# Designing a minibinder against a PemK/MazF family toxin

The target, a bacterial type II toxin-antitoxin system toxin of the PemK/MazF family: MITFNKGDVILIPFPFTDLSATKQRPAVIISSDQFNNNHKDIIVMAITSQVPSQIPEDEYLLSSADMKTSGLPRKSVIKLGKVVTMNQSLIIKKLGKIPNNTVTSILNQFNVSIVRHQPVP

The starting design, a 67-residue minibinder: KRVVKLRLKSLERIKRPDGTEVVRQDIEVVFDDGSRREVELELPADLAPEDDPRAFLRTFLRLVGLS

This is the structural model for those sequences.
Amino acid sequence: MITFNKGDVILIPFPFTDLSATKQRPAVIISSDQFNNNHKDIIVMAITSQVPSQIPEDEYLLSSADMKTSGLPRKSVIKLGKVVTMNQSLIIKKLGKIPNNTVTSILNQFNVSIVRHQPVP
Amino acid sequence: KRVVKLRLKSLERIKRPDGTEVVRQDIEVVFDDGSRREVELELPADLAPEDDPRAFLRTFLRLVGLS
């Protein structure tokens, strides 16, 4: 039995809801291992090789070190603003993994750039 | 720059053929420099608060292990 974990780089159908799709696109699992183990679904962020000349705050450029374990064939960015819930059964295959500290950095960037910081009383 | 406002642009409940049911919120993020950004975010329908984009985002952060 193959298990999928936070930080795994996976290949999914594109569009991710079209079971007859002939195209495949990479994504990274960002939902916690607890969530993944207790639900049919996972939460993922889209990955693209369309790297802009200036990286906007809602994208994260994978470093050479990140790419080394990712299984991605080309320089790529993670799209922090494209967050999808999908059934684990739709995963075509695991390509690799992004380092744990990189996943933490991606999620912290999402938190800072998209969710307003609120002081804790 | 900092976030000063979150606006719910649209909300949709989607039932997919594989049995997955999600709530999708398209949220506009407004920053203190006047710039804006849109986030498209789906959460499992049974876990998703539907009436407040801040609550929706906080639930997302919990599900990914940040809170």

The site combined an exposed strand edge with a hydrophobic patch. The binder's fourth strand paired with the target's G81–T85 segment, while its helix lay against target I30, F35, I43, V83, L107 and F110. All structures and outcomes here were computed, and none was measured in an experiment.

## 1. T20A and L47D

The replacements T20A and L47D together underperformed the starting design in silico. Binder position 20, on the third strand, only grazed the target with either residue. The loop residue L47 had packed against target F35, whereas aspartate merely brushed F35 and H39. A short, charged side chain probably covered that ring poorly, although the replacements were not tested separately.

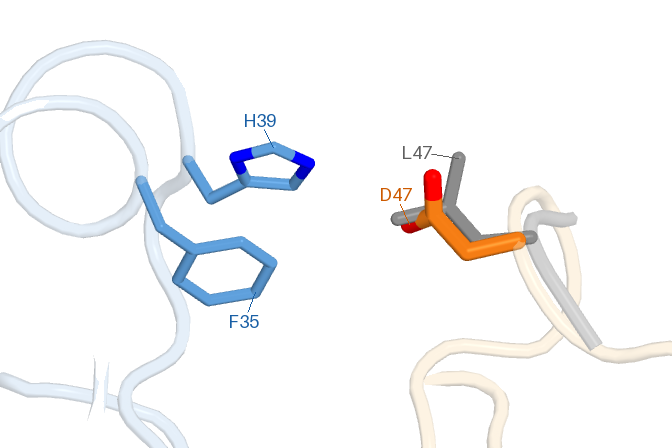
L47D beside target F35 and H39, with the old side chain gray, the new one orange and target residues blue. Dashes in these pictures mark polar contacts in a single prediction; only those that persist from model to model count as bonds in the text.

## 2. F60M

F60M was predicted to bind far worse than the starting design. From the binder's helix, F60 had nestled among target I30, I43, V83 and F110. With methionine, no reliable bound arrangement emerged. This suggests that the pocket needed the shape of a flat, rigid ring as well as hydrophobicity.

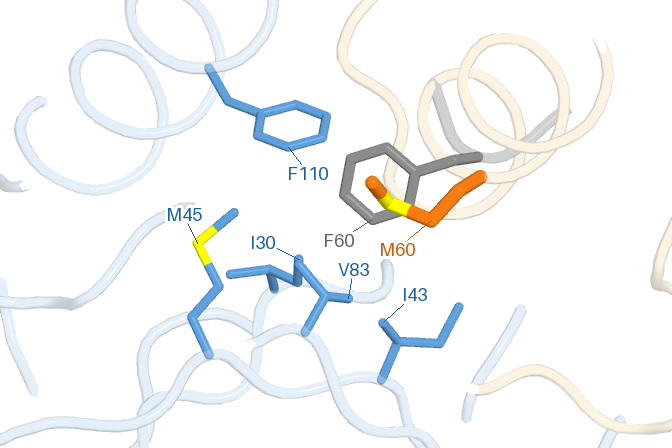
F60M with target I30, I43, M45, V83 and F110.

## 3. R37V and L41I

R37V and L41I, both on the binder's fourth strand, outperformed the starting design in silico and gave a new running best. R37 had lain against target E57 and D58, while valine made only glancing contact with D58 and I114. I41 kept the leucine's packing on target V83 and also reached F110. Both new residues are β-branched and favor strand conformations, which may have steadied the pairing edge, but their contributions could not be separated.

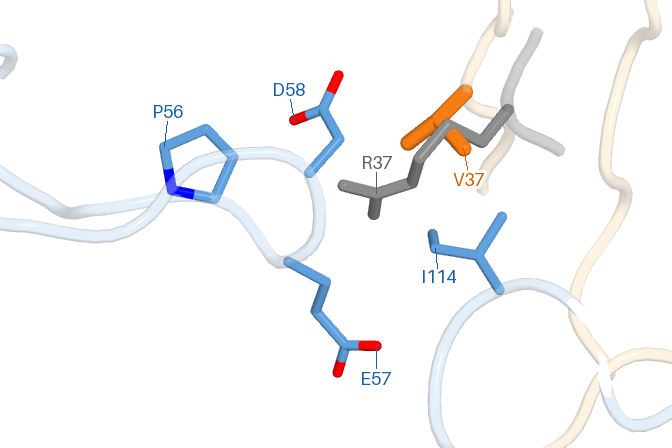
R37V with target P56, E57, D58 and I114.

## 4. E40Q

E40Q was predicted to be neutral and was not kept. On the binder's pairing strand, glutamine preserved the backbone hydrogen bonds with target G81 and V83 but gave up the salt bridge to K82. The backbone pairing apparently mattered more than the charge.

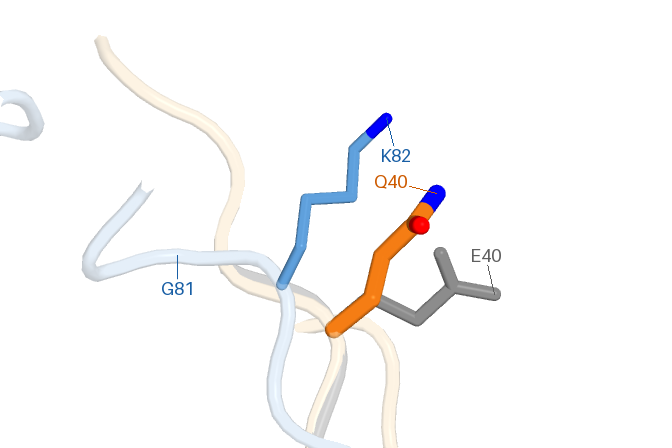
E40Q beside target G81 and K82.

## 5. V37Y and E42L

With V37Y and E42L, the design was predicted to bind worse than the running best. On the fourth strand, Y37 packed against target E57 and D58 and hydrogen-bonded to the E57 backbone. L42 kept the contact with target V84 and extended the backbone pairing from V83 to T85. Binder residue 63, however, lost its backbone bond with target S32. The local gains did not account for the decline, and neither replacement could be singled out.

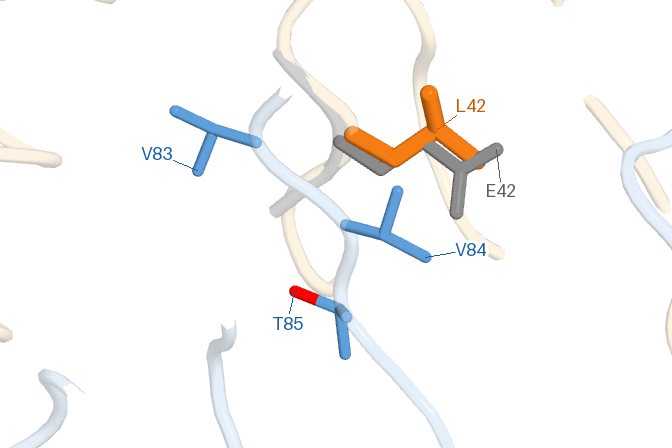
E42L beside target V83, V84 and T85.

## 6. D18N and E42D

D18N with E42D performed about as well as the running best in silico, and neither was retained. Binder loop position 18 scarcely met target N87 before or after. On the pairing strand, D42 kept the bond with target V83 and the packing on V84, adding contact with T85. A shorter acid thus seemed tolerable here.

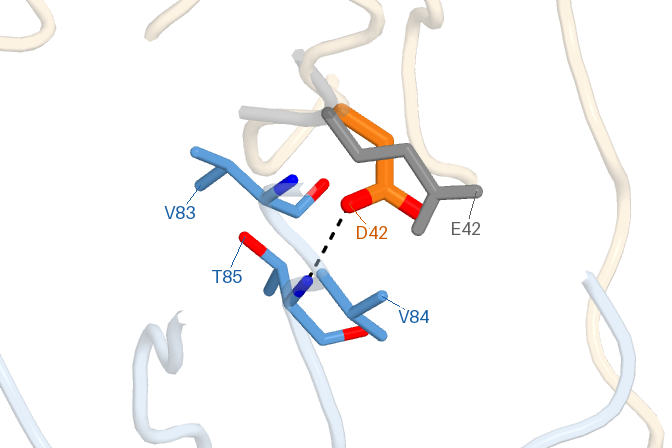
E42D beside target V83, V84 and T85.

## 7. L6M

The replacement L6M left predicted binding essentially unchanged and was dropped. On the binder's first strand, leucine had only skimmed target I114, whereas methionine packed against V115. The longer side chain found a hydrophobic neighbor without any evident benefit.

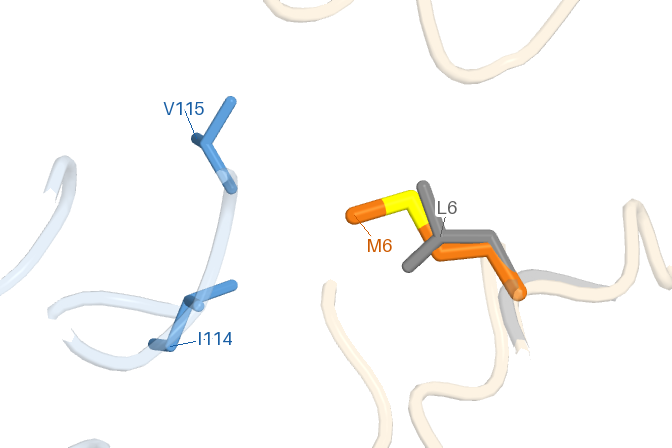
L6M near target I114 and V115.

## 8. V3Y and V39T

Together, V3Y and V39T were predicted to be strongly deleterious. Binder V3, in a loop, had rested on target R116 and H117, and V39, on the pairing strand, on G81. The new design could not be placed on the target with confidence. Tyrosine may have been too bulky, or the threonine hydroxyl may have been unwelcome in a close-packed spot.

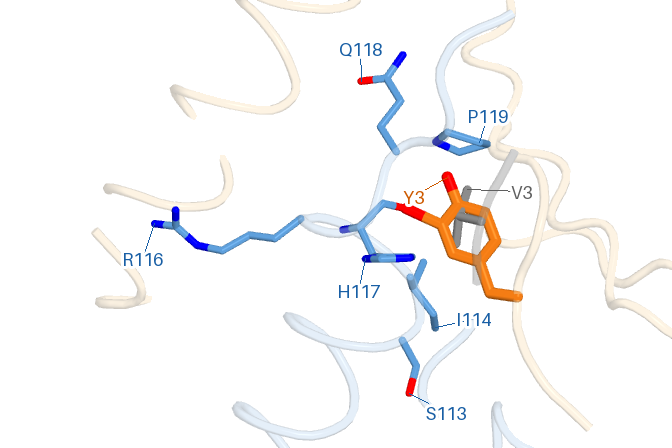
V3Y beside target S113, I114 and R116 through P119.

## 9. L47R

L47R made little difference in silico, so the running best stood. The binder's loop leucine had only lightly touched target F35 and H39 in that design, while arginine hydrogen-bonded to H39. Elsewhere, binder R16 lost a salt bridge to target D41 and L63 lost its backbone bond with target S32, perhaps offsetting the gain.

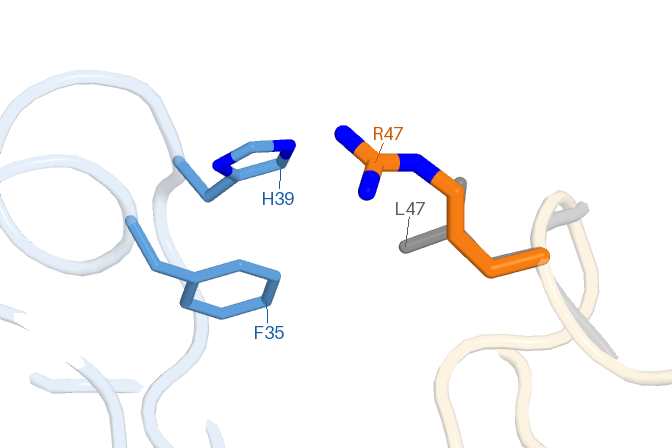
L47R near target F35 and H39.

## 10. L63Y

L63Y was predicted to bind better and became the running best. Like leucine, this tyrosine on the binder's helix packed against target F35 and I43 and held a backbone bond with S32, to which its backbone now made a further hydrogen bond. Binder L6 also gained contact with target I114. The broader aromatic side chain plausibly fitted the hydrophobic surface more fully.

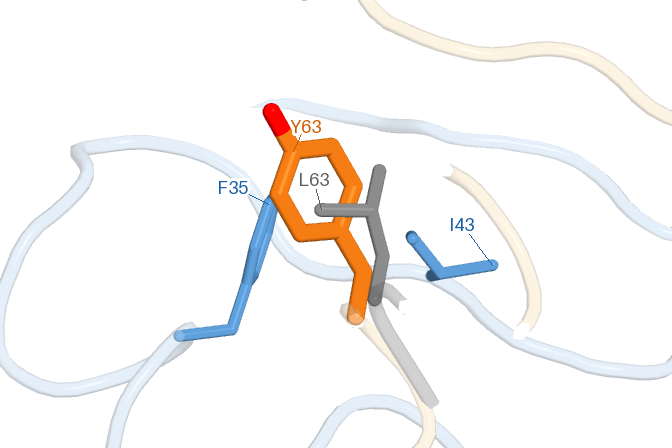
L63Y against target F35 and I43.

## 11. L66M

Predicted binding stayed about level with L66M, which was not adopted. In the loop after the binder's helix, leucine had packed on target L107 and N111. Methionine kept both and reached N108, so either nonpolar side chain seemed adequate.

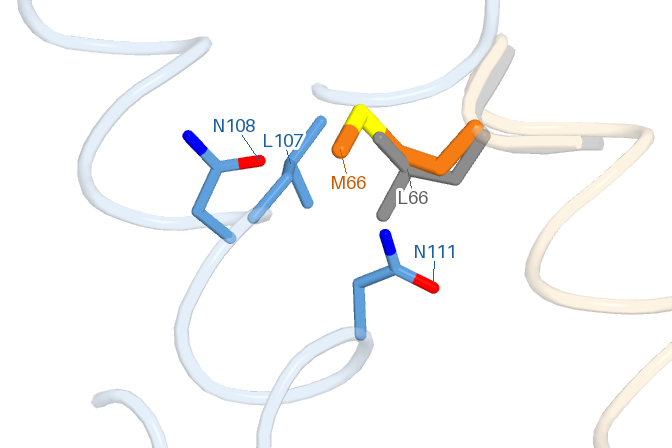
L66M beside target L107, N108 and N111.

## 12. V37T and I41L

The pair V37T and I41L underperformed the running best by a wide margin in silico. On the fourth strand, T37 replaced the valine's packing on target D58 with a hydrogen bond, while leucine contacted target V83 as isoleucine had. Binder L6 and F31 lost contact with target I114 and E57, respectively. These modest shifts did not explain so large a drop, though it fitted a preference for nonpolar, β-branched residues at these positions.

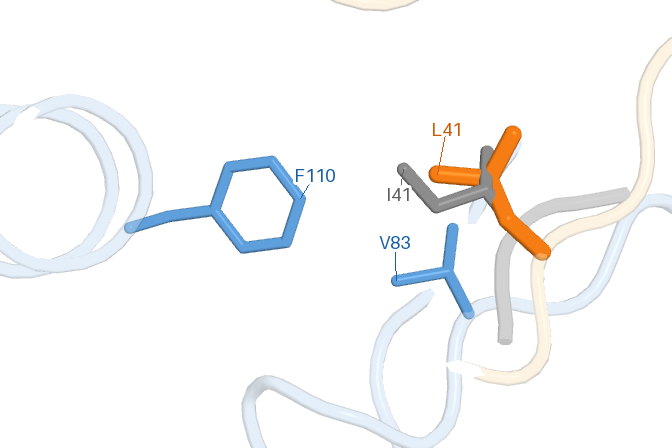
I41L beside target V83 and F110.

## 13. K5L and R16F

K5L combined with R16F was predicted to be deleterious. On the binder's first strand, residue 5 moved from target V120 to I114. On the second, R16 had packed against target F16 and T17 and hydrogen-bonded to the T85 backbone, but phenylalanine made no lasting contact. Losing the arginine's reach and hydrogen-bond donors was a likely cost, although K5L may have contributed.

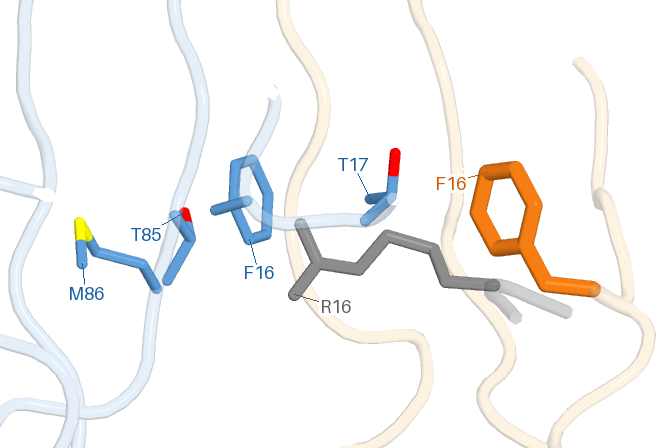
R16F with target F16, T17, T85 and M86.

## 14. P44A and R54Y

A design carrying P44A and R54Y was predicted to bind much worse than the running best. Binder P44, late in the pairing strand, had packed on target D41 and T85, while the helix residue R54 hardly reached target H117. No dependable complex was obtained afterward. The proline's packing and rigidity may have mattered, but neither replacement was tried alone.

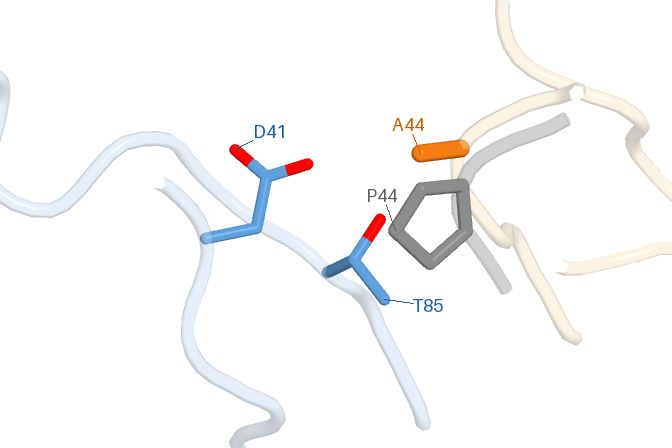
P44A near target D41 and T85.

## 15. L47I

L47I was predicted to be highly deleterious. The binder's loop leucine had packed on target F35 and H39 in the running best, but isoleucine only grazed F35. Binder R16 also lost its bond to the target T85 backbone, and E42 its packing on target V84. Since arginine had been tolerated and the aspartate design had declined, this position may have needed reach and suffered from branching near the backbone.

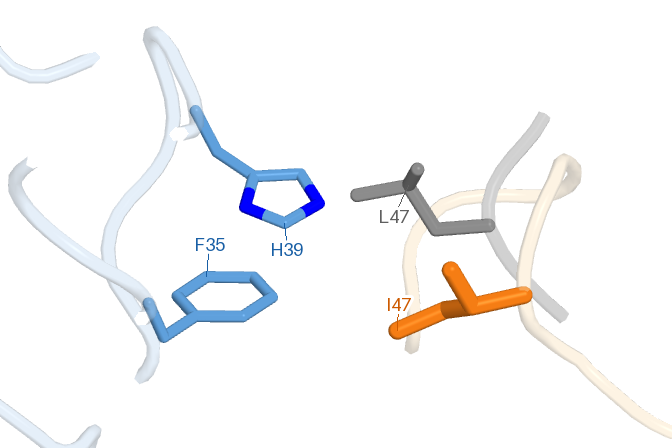
L47I near target F35 and H39.

## 16. F31Y and L66M

F31Y and L66M outperformed the running best in silico, and both were carried forward. On the binder's third strand, Y31 kept the packing on target E57, added S113 and hydrogen-bonded to the S113 backbone. M66 contacted target L107 and N111, as leucine had. Because L66M alone had been neutral on the same background, the tyrosine and its hydroxyl were the likelier source of the gain.

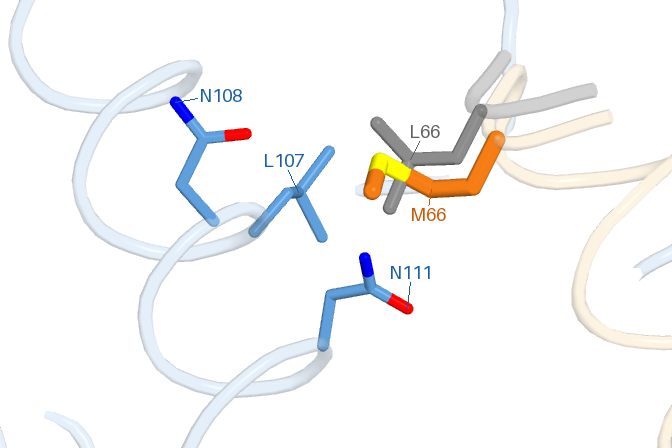
L66M with target L107, N108 and N111.

## 17. I41L and F60W

I41L with F60W fell far below the running best in predicted binding and was discarded. Binder L41 still packed on target V83. From the helix, W60 kept the contacts with target I30, I43, V83 and F110 and added M45 and L107, yet binder E42 lost its backbone pairing with V83. The larger ring may have wedged the strands apart, but I41L had appeared in another sharp decline and could share responsibility.

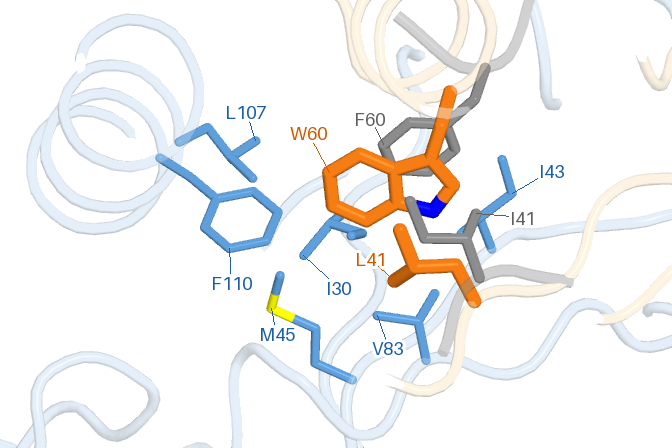
F60W and I41L with target I30, I43, M45, V83, L107 and F110.

## What the target wants from a binder

Design 16 was the overall best, carrying F31Y, R37V, L41I, L63Y and L66M. It was predicted to bind far better than the starting design, with a confidently modelled interface.

Its sequence: KRVVKLRLKSLERIKRPDGTEVVRQDIEVVYDDGSRVEVEIELPADLAPEDDPRAFLRTFLRYVGMS

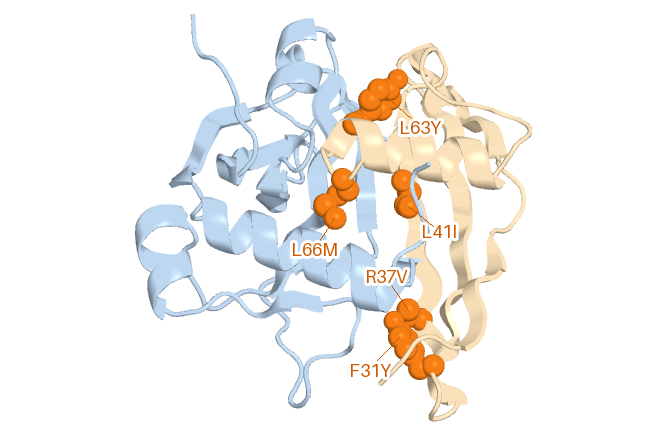
The final complex, with the target pale blue, the binder pale orange and side chains that differ from the start as orange spheres.

The predictions favored a binder strand paired through residues 40 and 42 with target G81 and V83, beside a helix covering the hydrophobic patch. On that helix, they favored F60 in the pocket of target I30, I43, V83 and F110, and Y63 against target F35 and I43. Along the strand, the best design had nonpolar, β-branched residues at 37, 39 and 41, although that evidence came from paired replacements.

Around this core, the predictions supported binder Y31 bonding to the target S113 backbone and leucine or arginine at 47 near target F35 and H39. With less certainty, they supported keeping binder V3, R16 and P44. Conservative replacements at binder positions 6, 40, 42 and 66 were tolerated.

The predictions argued most clearly against methionine at 60 and isoleucine at 47. Designs containing W60, D47, T37, Y37 or T39, or restoring L41, also lost ground, always alongside another replacement. Added contacts alone were a poor guide to predicted binding, especially when the backbone bonds to target V83 or S32 gave way.